Target, the ribosomal processing cysteine protease Prp from an unclassified Bacillota bacterium (possibly a single domain of it): MITVEVFRGADGRIRGFRAQGHAGYGEYGNDIVCAAVSAITQTAVLGLLRHLELPVRLKQADGYLECLLSDDERSQGQAAQSVLATMVLGLQEVQRQYPERVRVRYAVPVPNKAGAAAQARV

Starting design, a 70-residue minibinder: SGNYKSWEDVGKVFLKYAKGKSIEELFKDKEYLKALEKAFEELAKKSPAAKADLENVRAALKKVEKEEKS

Backbone model:
């Protein structure tokens, strides 16, 4: 099972995503399905990094890809939302064709900001 | 014909080029991006989502081609 969690805030804006289970190329069948999910998610990251030139927090490992947007206005703007919303549409098309292999879900965002400012009041 | 009418064809391109490469390497791999563009061109005839993917891939190809000419 390939799972893509799409992090969506209370304002409806996509803050990032986490894709898991897509590195099982080979033994668990459907290498092409895992590869399609990988291509869709990585092409969205390509759009964010190379097309929009936005800073993202990217974590990748075998069968794992996580992409978190910064919370500044440019990173939360319409262009970035369009890239990520369109990524979700493509993933949902793959889920429709392979419903027992791909699951796309909205999830509560993980906070990506460091704690309070280090300087306390004097 | 329409050999690239499914997301499976996009997956086949990824499998061919992605082994042993990082995301950063794939983003600059002209042959991968050209193959991916061709697959998204066919898929975009049926999928509005693939139209956006095609635009992102084409933007990356233009950057790679400019970098080669510099």
């Amino acid at each position: 099972m390939i799972t893509v969690e799409v992090f969506r805030g209370a304002d409806g804006r996509i803050r990032g995503f986490r894709a898991q289970g897509h590195a099982g190329y080979g033994e668990y069948g459907n290498d092409i399905v895992c590869a399609a999910v990988s291509a869709i998610t990585q092409t969205a990251v390509l759009g964010l990094l190379r097309h929009l030139e936005l800073p993202v927090r990217l974590k990748q490992a075998d069968g794992y890809l996580e992409c978190l947007l910064s919370d500044d206005e440019r990173s939360q703007g319409q262009a970035a939302q369009s890239v990520l919303a369109t990524m979700v549409l493509g993933l949902q098309e793959v889920q429709r064709q392979y419903p027992e292999r791909v699951r796309v879900r909205y999830a509560v965002p993980v906070p990506n900001k460091a704690g309070a400012a280090a300087q306390a009041r004097v | 014909s329409g050999n690239y009418k499914s997301w499976e064809d996009v997956g086949k391109v990824f499998l061919k080029y992605a082994k042993g490469k990082s995301i950063e390497e794939l983003f600059k791999d002209k042959e991968y991006l050209k193959a991916l563009e061709k697959a998204f061109e066919e898929l975009a005839k049926k999928s509005p989502a693939a139209k956006a993917d095609l635009e992102n891939v084409r933007a990356a190809l233009k950057k790679v081609e400019k970098e080669e000419k510099s």

The site is mostly helical. One target helix presents Ile32, Ala35, Ala39, Ile40, Thr43, Leu46 and Gly47, and ends in Arg50 and His51. A second helical stretch adds Thr86, Leu89, Gly90, Glu93 and Val94, while a strand supplies Gln60 at the edge. The binder covers this surface with four helices.

The structures and the effects on binding are computed estimates, untested by experiment. Each trial makes one or more swaps in the template, meaning the best design so far, and is compared with it.

Trial 1 puts alanine in place of the binder's Gly11, which lies in helix 1 and grazes the target's Ile32, Ala35 and Ala36. The predicted effect on binding is strongly unfavorable, and the swap is dropped. No reliable bound arrangement emerges. Glycine probably lets the two helices approach so closely that even a methyl group gets in the way.

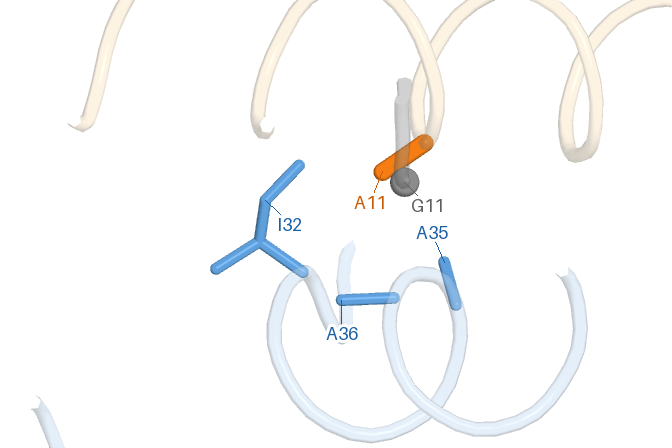
Alanine (orange) in place of the binder's Gly11 (gray), with the target's Ile32, Ala35 and Ala36 in blue. These views use one predicted model apiece and draw its polar contacts as dashes; the text counts only contacts that most of the models share.

Trial 2 puts isoleucine in place of the binder's Phe14, whose ring extends from helix 1 over the target's Ala35, Ser38, Ala39 and Gln42. After this swap, the binder is predicted to bind far more loosely, so the template stands. The variant has no dependable placement on the target. This template may rely on the broad ring to cover a surface of mostly small residues.

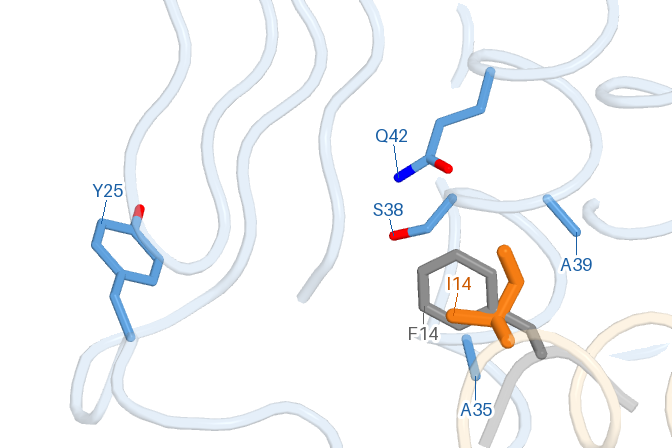
Isoleucine in place of the binder's Phe14, beside the target's Ala35, Ser38, Ala39 and Gln42.

Trial 3 puts arginine in place of Lys63 in binder helix 4. The lysine forms a salt bridge with the target's Glu53 and, despite their like charges, rests against the target's Arg50 and hydrogen-bonds to its backbone. Predicted binding goes down, and lysine stays. The modeled complex is too uncertain to read, but arginine's bulkier charged group may be harder to fit beside Arg50.

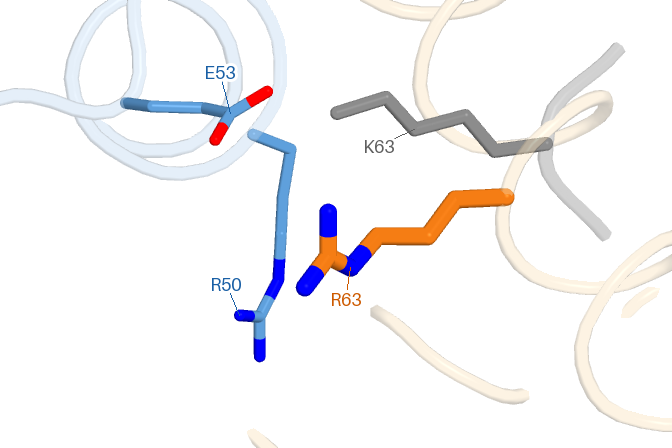
Arginine in place of the binder's Lys63, near the target's Arg50 and Glu53.

Trial 4 combines serine in place of the binder's Gly11, next to the target's Ile32, Ala35 and Ala36, with methionine in place of Ile23, which packs from helix 2 against the target's Gln42 and Gln60. This is expected to be a much worse binder, and neither swap is kept. It has no trustworthy pose. Crowding at position 11 could be enough to explain that, leaving the methionine's effect unknown.

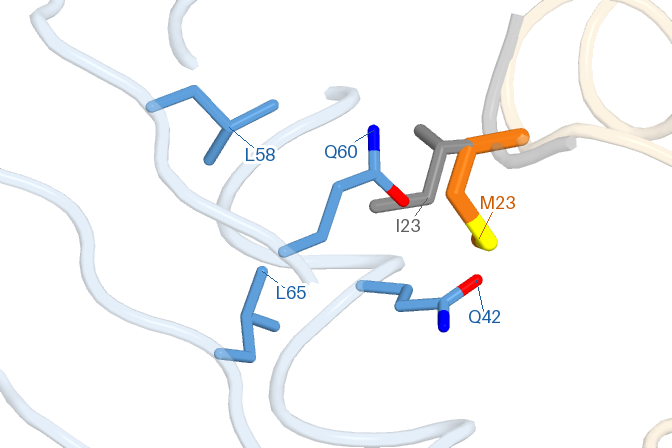
Methionine in place of the binder's Ile23, laid onto the template's pose by the target's Gln42, Leu58, Gln60 and Leu65.

Trial 5 puts leucine in place of the binder's Phe14, the ring over the target's Ala35 and Ala39, and asparagine in place of Ala59, which meets the target's His51 from helix 4. The predicted interaction suffers badly, and both swaps are dropped. The binder's placement is again uncertain. Losing the ring and adding a larger polar group by His51 could each contribute.

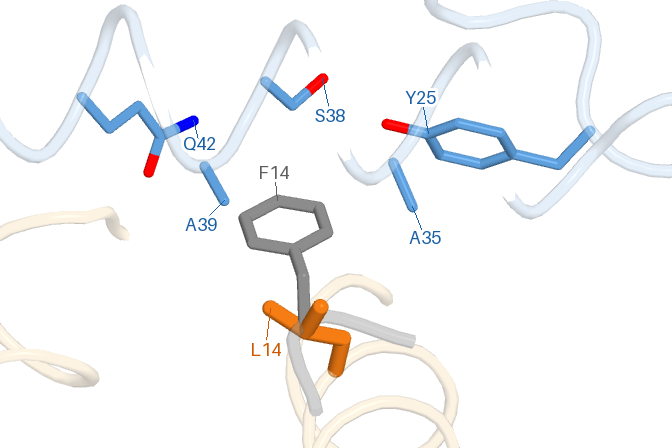
Leucine in place of the binder's Phe14, laid onto the template's pose by the target's Ala35, Ser38, Ala39 and Gln42.

Trial 6 puts histidine in place of Asn56 in binder helix 4, where the asparagine lies against the target's Gly47 and hydrogen-bonds to its His51. The predicted effect on binding is strongly favorable, and the variant becomes the template. Histidine keeps both contacts, while the binder's Lys63 loses its hydrogen bond to the backbone of the target's Arg50. These contacts do not explain so large a gain. Possibly the flat ring fills the space over Gly47 more fully while still offering a polar partner to His51.

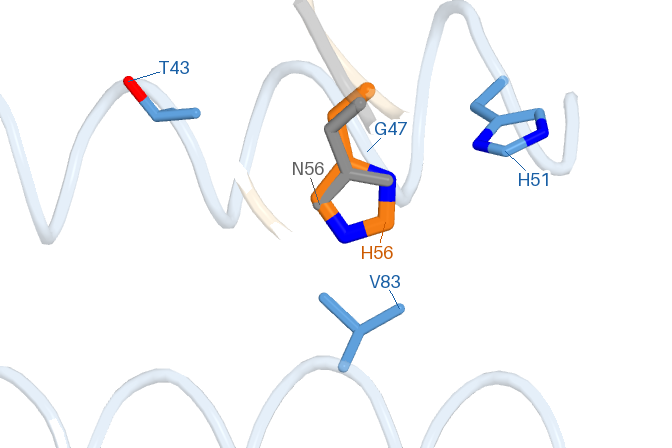
Histidine in place of the binder's Asn56, among the target's Thr43, Gly47, His51 and Val83.

Trial 7 puts leucine in place of the binder's Gly11, which lightly touches the target's Ile32, Ala35 and Ala36. After the swap, the binder is expected to bind much more loosely, and glycine stays. No convincing complex forms in the model. Leucine suits these nonpolar neighbors chemically, but there appears to be no room for it.

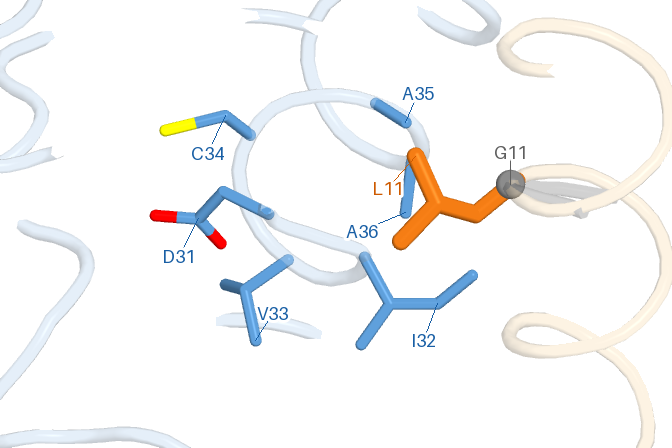
Leucine in place of the binder's Gly11, laid onto the template's pose by the target's Ile32, Ala35 and Ala36.

Trial 8 puts methionine in place of the same Gly11, facing the same three target residues. Predicted binding drops steeply, and the template is unchanged. Even this flexible side chain yields no reliable pose. Every replacement tried here fares poorly, which suggests that the glycine's light contact reflects a tight fit between helices.

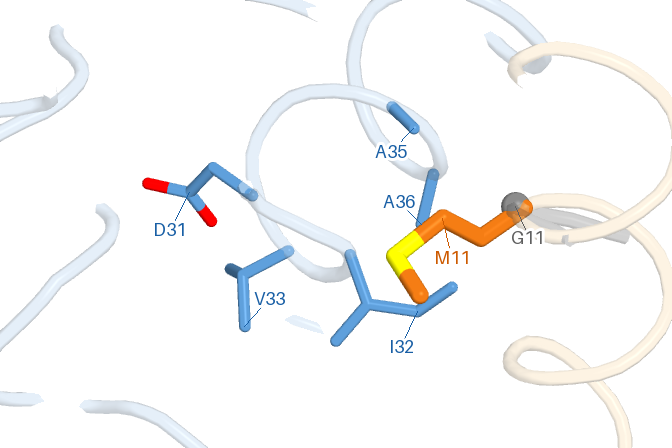
Methionine in place of the binder's Gly11, laid onto the template's pose by the target's Ile32, Ala35 and Ala36.

Trial 9 puts methionine in place of the binder's Asp53, which sits in helix 4 against the target's Thr43. The result is predicted to be a better binder, and it takes over as the template. Methionine keeps Thr43 and also reaches the target's Ile40, Thr86 and Met87. The likely reason is that a long nonpolar side chain fills a largely nonpolar space between target helices, where a charged aspartate would be costly to bury.

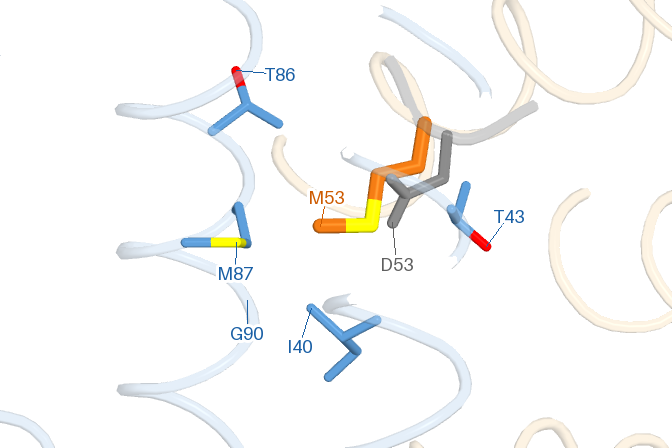
Methionine in place of the binder's Asp53, among the target's Ile40, Thr43, Thr86 and Met87.

Trial 10 puts valine in place of the binder's Phe14, which still spans the target's Ala35, Ser38, Ala39 and Gln42. The modeled interaction suffers, so phenylalanine remains. Valine packs only against Ala39 and seems too short to cover the rest of the patch.

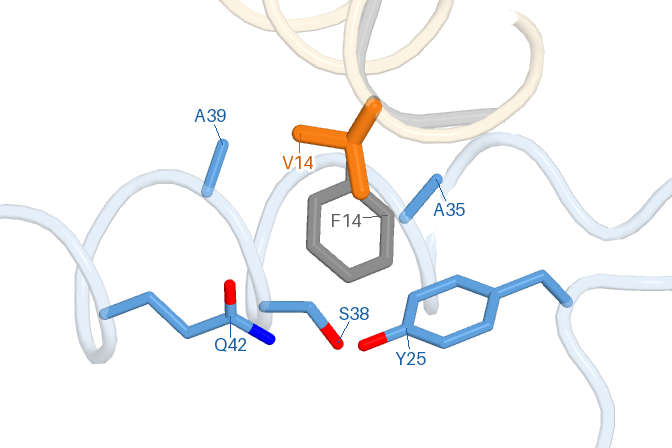
Valine in place of the binder's Phe14, beside the target's Ala35, Ser38, Ala39 and Gln42.

Trial 11 puts alanine in place of Val10 in binder helix 1 and tyrosine in place of Leu33 in helix 3. The old residues just brush the target's Ala39 and Leu46, respectively. The predicted effect on binding is very unfavorable, and the pair is discarded. Alanine still brushes Ala39 and tyrosine now packs against Leu46, but the binder's Phe14, Leu15 and Phe27 lose their packing with the target's Ala35, Ile32 and Gln42, in that order. One or both swaps may shift the binder's helices enough to spoil contacts elsewhere.

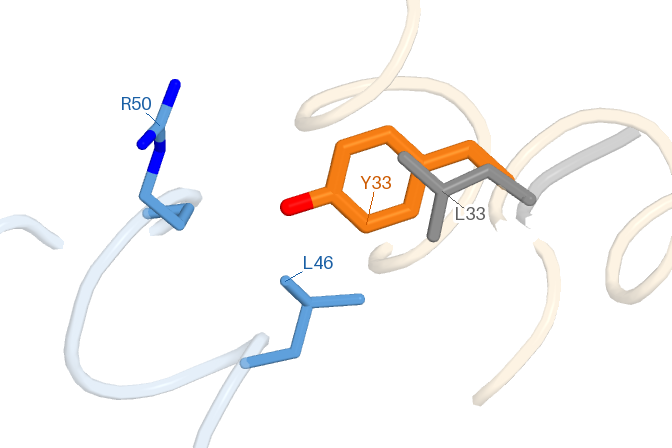
Tyrosine in place of the binder's Leu33, near the target's Leu46 and Arg50.

Trial 12 puts glutamate in place of Lys28, which grazes the target's Arg50 from binder helix 2. After the swap, the binder is expected to bind about as before, and the template keeps its lysine. Glutamate also only grazes Arg50. An opposite charge might seem likely to help, but this contact is probably too slight and exposed to matter.

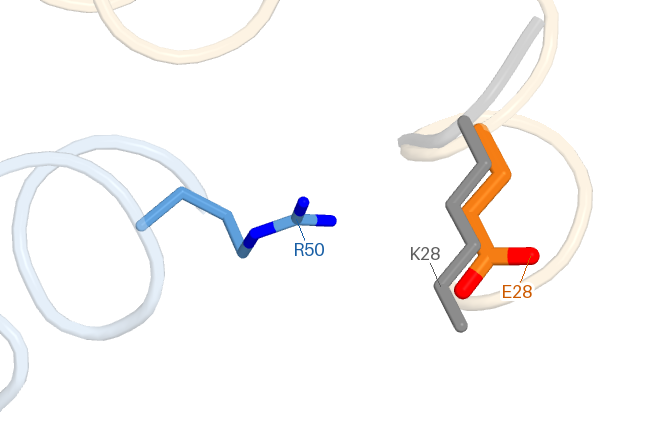
Glutamate in place of the binder's Lys28, near the target's Arg50.

Trial 13 puts glutamine in place of Glu24, a residue of binder helix 2 with no consistent target contact. Predicted binding more or less stays put, and the swap is not adopted. Glutamine finds no steady partner either. The binder's Lys63 is no longer close to the charge of the target's Arg50, with no evident benefit.

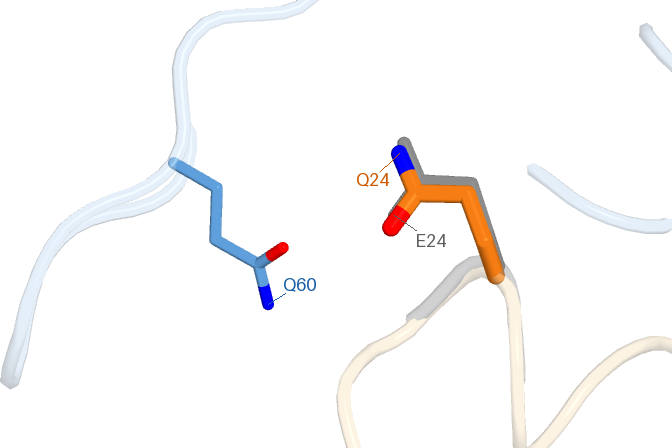
Glutamine in place of the binder's Glu24, with the target's Gln60.

Trial 14 puts proline in place of the binder's Ile23 and alanine in place of its His56. In this template, the isoleucine packs against the target's Gln42, Val45 and Gln60, while the histidine rests on Thr43, Gly47 and Val83 and hydrogen-bonds to His51. This is predicted to be a far worse binder, and both swaps are dropped. Proline loses Val45, and alanine only skims Thr43, Leu46 and Gly47, with no bond to His51. The binder's Lys63 regains its bond to the target's Arg50 backbone. Losing the histidine is a plausible cause, though proline's share cannot be separated out.

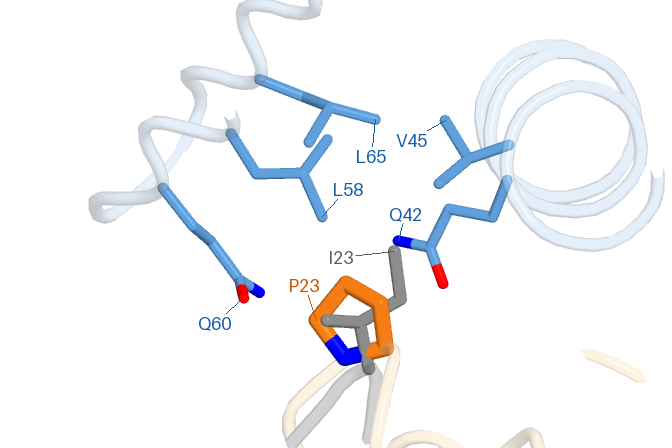
Proline in place of the binder's Ile23, by the target's Gln42, Val45 and Gln60.

Trial 15 puts threonine in place of both Glu55 and Lys63 in binder helix 4. The glutamate lightly touches the target's His51, and the lysine packs against its Arg50 and pairs with its Glu53. The predicted interaction suffers, so the template stands. Thr55 still touches His51 lightly, but Thr63 only grazes Arg50 and makes no salt bridge. The binder's Glu67 also loses its salt bridge to Arg50, and its Phe27 comes off the target's Gln42. The lost charge pairs probably contribute, though neither swap is tested alone.

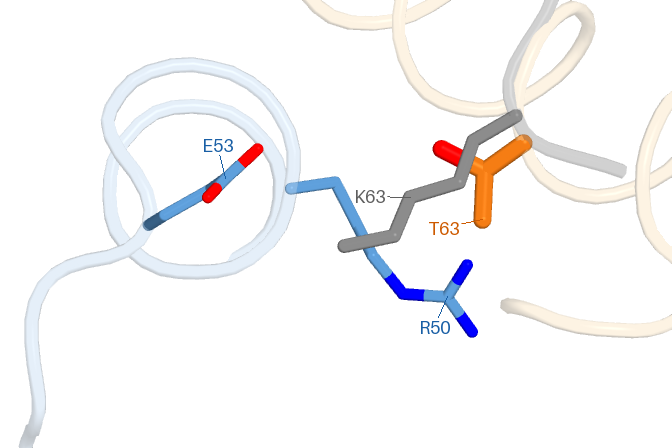
Threonine in place of the binder's Lys63, near the target's Arg50 and Glu53.

Trial 16 puts phenylalanine in place of Ala49, which rests on the target's Leu89 from binder helix 4. The predicted effect on binding is strongly unfavorable, and alanine stays. The ring lies against the target's Thr86, Gly90 and Glu93 instead, while the binder's Trp7 stops packing against Glu93 and its Met53 loses the target's Ile40. The added bulk appears to disturb neighbors that already fit well.

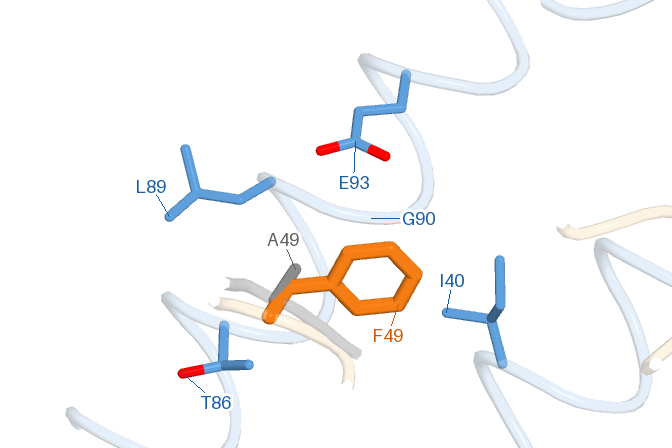
Phenylalanine in place of the binder's Ala49, by the target's Thr86, Leu89, Gly90 and Glu93.

Trial 17 puts glycine in place of Ala44 in binder helix 3, which has no steady target contact, and asparagine in place of Ser47, a loop residue hydrogen-bonded to the target's Glu93. After these swaps, the binder is predicted to bind more tightly, and both enter the template. Asparagine keeps the bond and glycine stays clear of the target. The binder's Ala60 gains packing with the target's Arg50, while its Trp7, Ala49 and Ala52 lose packing with Glu93, Leu89 and Thr86, respectively. The contacts offer no clear explanation, and neither swap can take the credit alone.

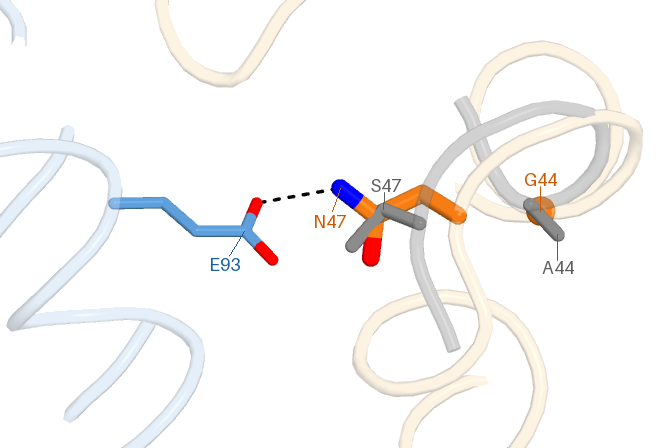
Asparagine in place of the binder's Ser47 and glycine in place of its Ala44, with the target's Glu93.

Trial 18 puts arginine in place of Glu8 and isoleucine in place of Phe14, both in binder helix 1. The glutamate packs against the target's Ile32 and hydrogen-bonds to its Tyr98, and the ring covers Ala35, Ser38, Ala39 and Gln42. Predicted binding stays roughly put, and the template is retained. Arginine keeps Ile32 but loses the hydrogen bond, isoleucine meets the target's Tyr28, Ala35 and Ala39, and the binder's Lys12 leaves Ile32. Given trial 2, the cost of losing the ring seems to depend on context. Either the arginine or the swaps adopted since then may compensate.

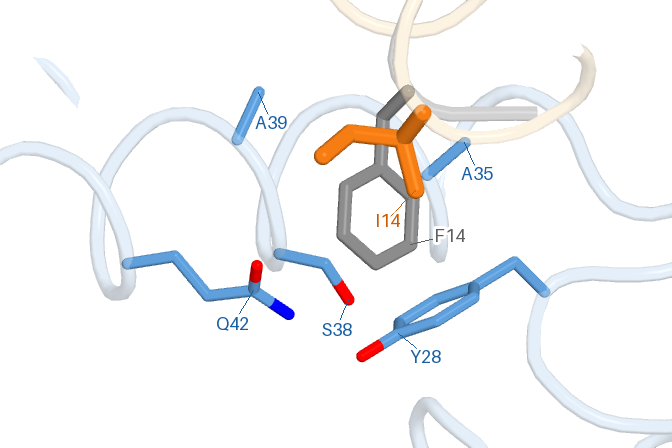
Isoleucine in place of the binder's Phe14, beside the target's Tyr28, Ala35 and Ala39.

Trial 19 puts histidine in place of the binder's Trp7 and asparagine in place of its Glu55. The tryptophan packs from helix 1 against the target's Ile40, Gly90 and Val94 and hydrogen-bonds to Glu93, whereas the glutamate only brushes His51. This is expected to be a much worse binder, and neither swap is kept. No dependable bound pose emerges. Losing the large indole ring is the likelier cause, although the pairing leaves that unproven.

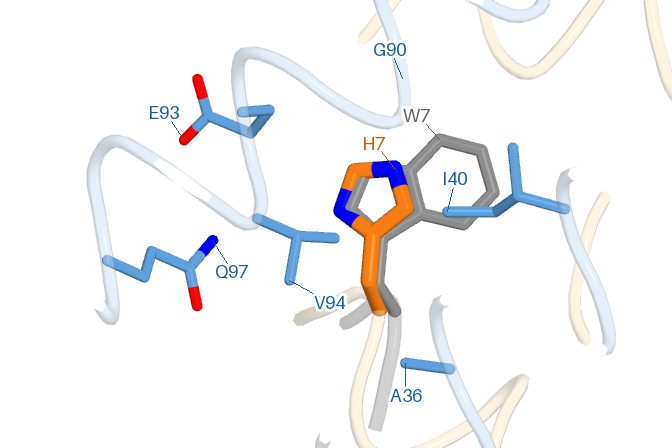
Histidine in place of the binder's Trp7, by the target's Ile40, Gly90, Glu93 and Val94.

The best design overall is the template from trial 17: SGNYKSWEDVGKVFLKYAKGKSIEELFKDKEYLKALEKAFEELGKKNPAAKAMLEHVRAALKKVEKEEKS

It differs from the start by Gly44, Asn47, Met53 and His56. It is predicted to bind far better, and its interface is modeled with confidence.

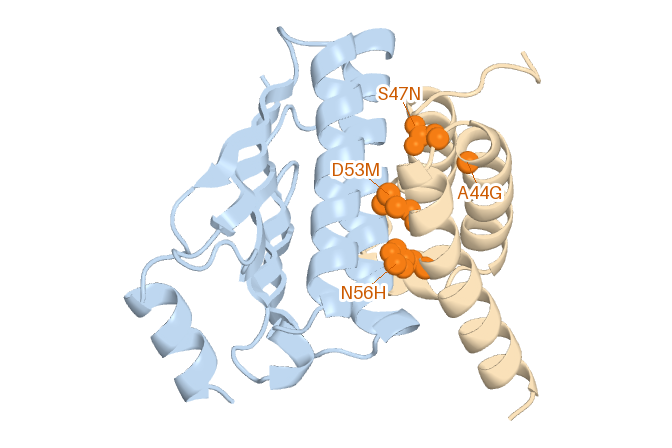
The final complex, with the target in pale blue, the binder in pale orange and the side chains that differ from the start as orange spheres.

For this target, the predictions favor close nonpolar packing with well-placed polar partners. The clearest gains come from histidine at binder position 56, lying over the target's Gly47 and bonding to His51, and from methionine at 53, against Ile40 and Thr43. In binder helix 1, the predictions favor a large ring at 7, over the target's Ile40, Gly90 and Val94, and glycine at 11. Phenylalanine is the safest choice at 14, though isoleucine is tolerated in one context. The binder's Ile23 and Phe27 cover the target's Gln42 and Val45, with Phe27 also reaching Leu46.

Among polar contacts, the favored design has the binder's Asn47, adopted together with Gly44, bonding to the target's Glu93. Its Lys63 and Glu67 pair with the target's Glu53 and Arg50, respectively, while the charge changes tried at binder positions 24 and 28 make little predicted difference. The predictions argue against any side chain at 11, a bulky ring at 49, arginine at 63, and shrinking the rings at 7 and 56, although the evidence on those last two comes from paired swaps.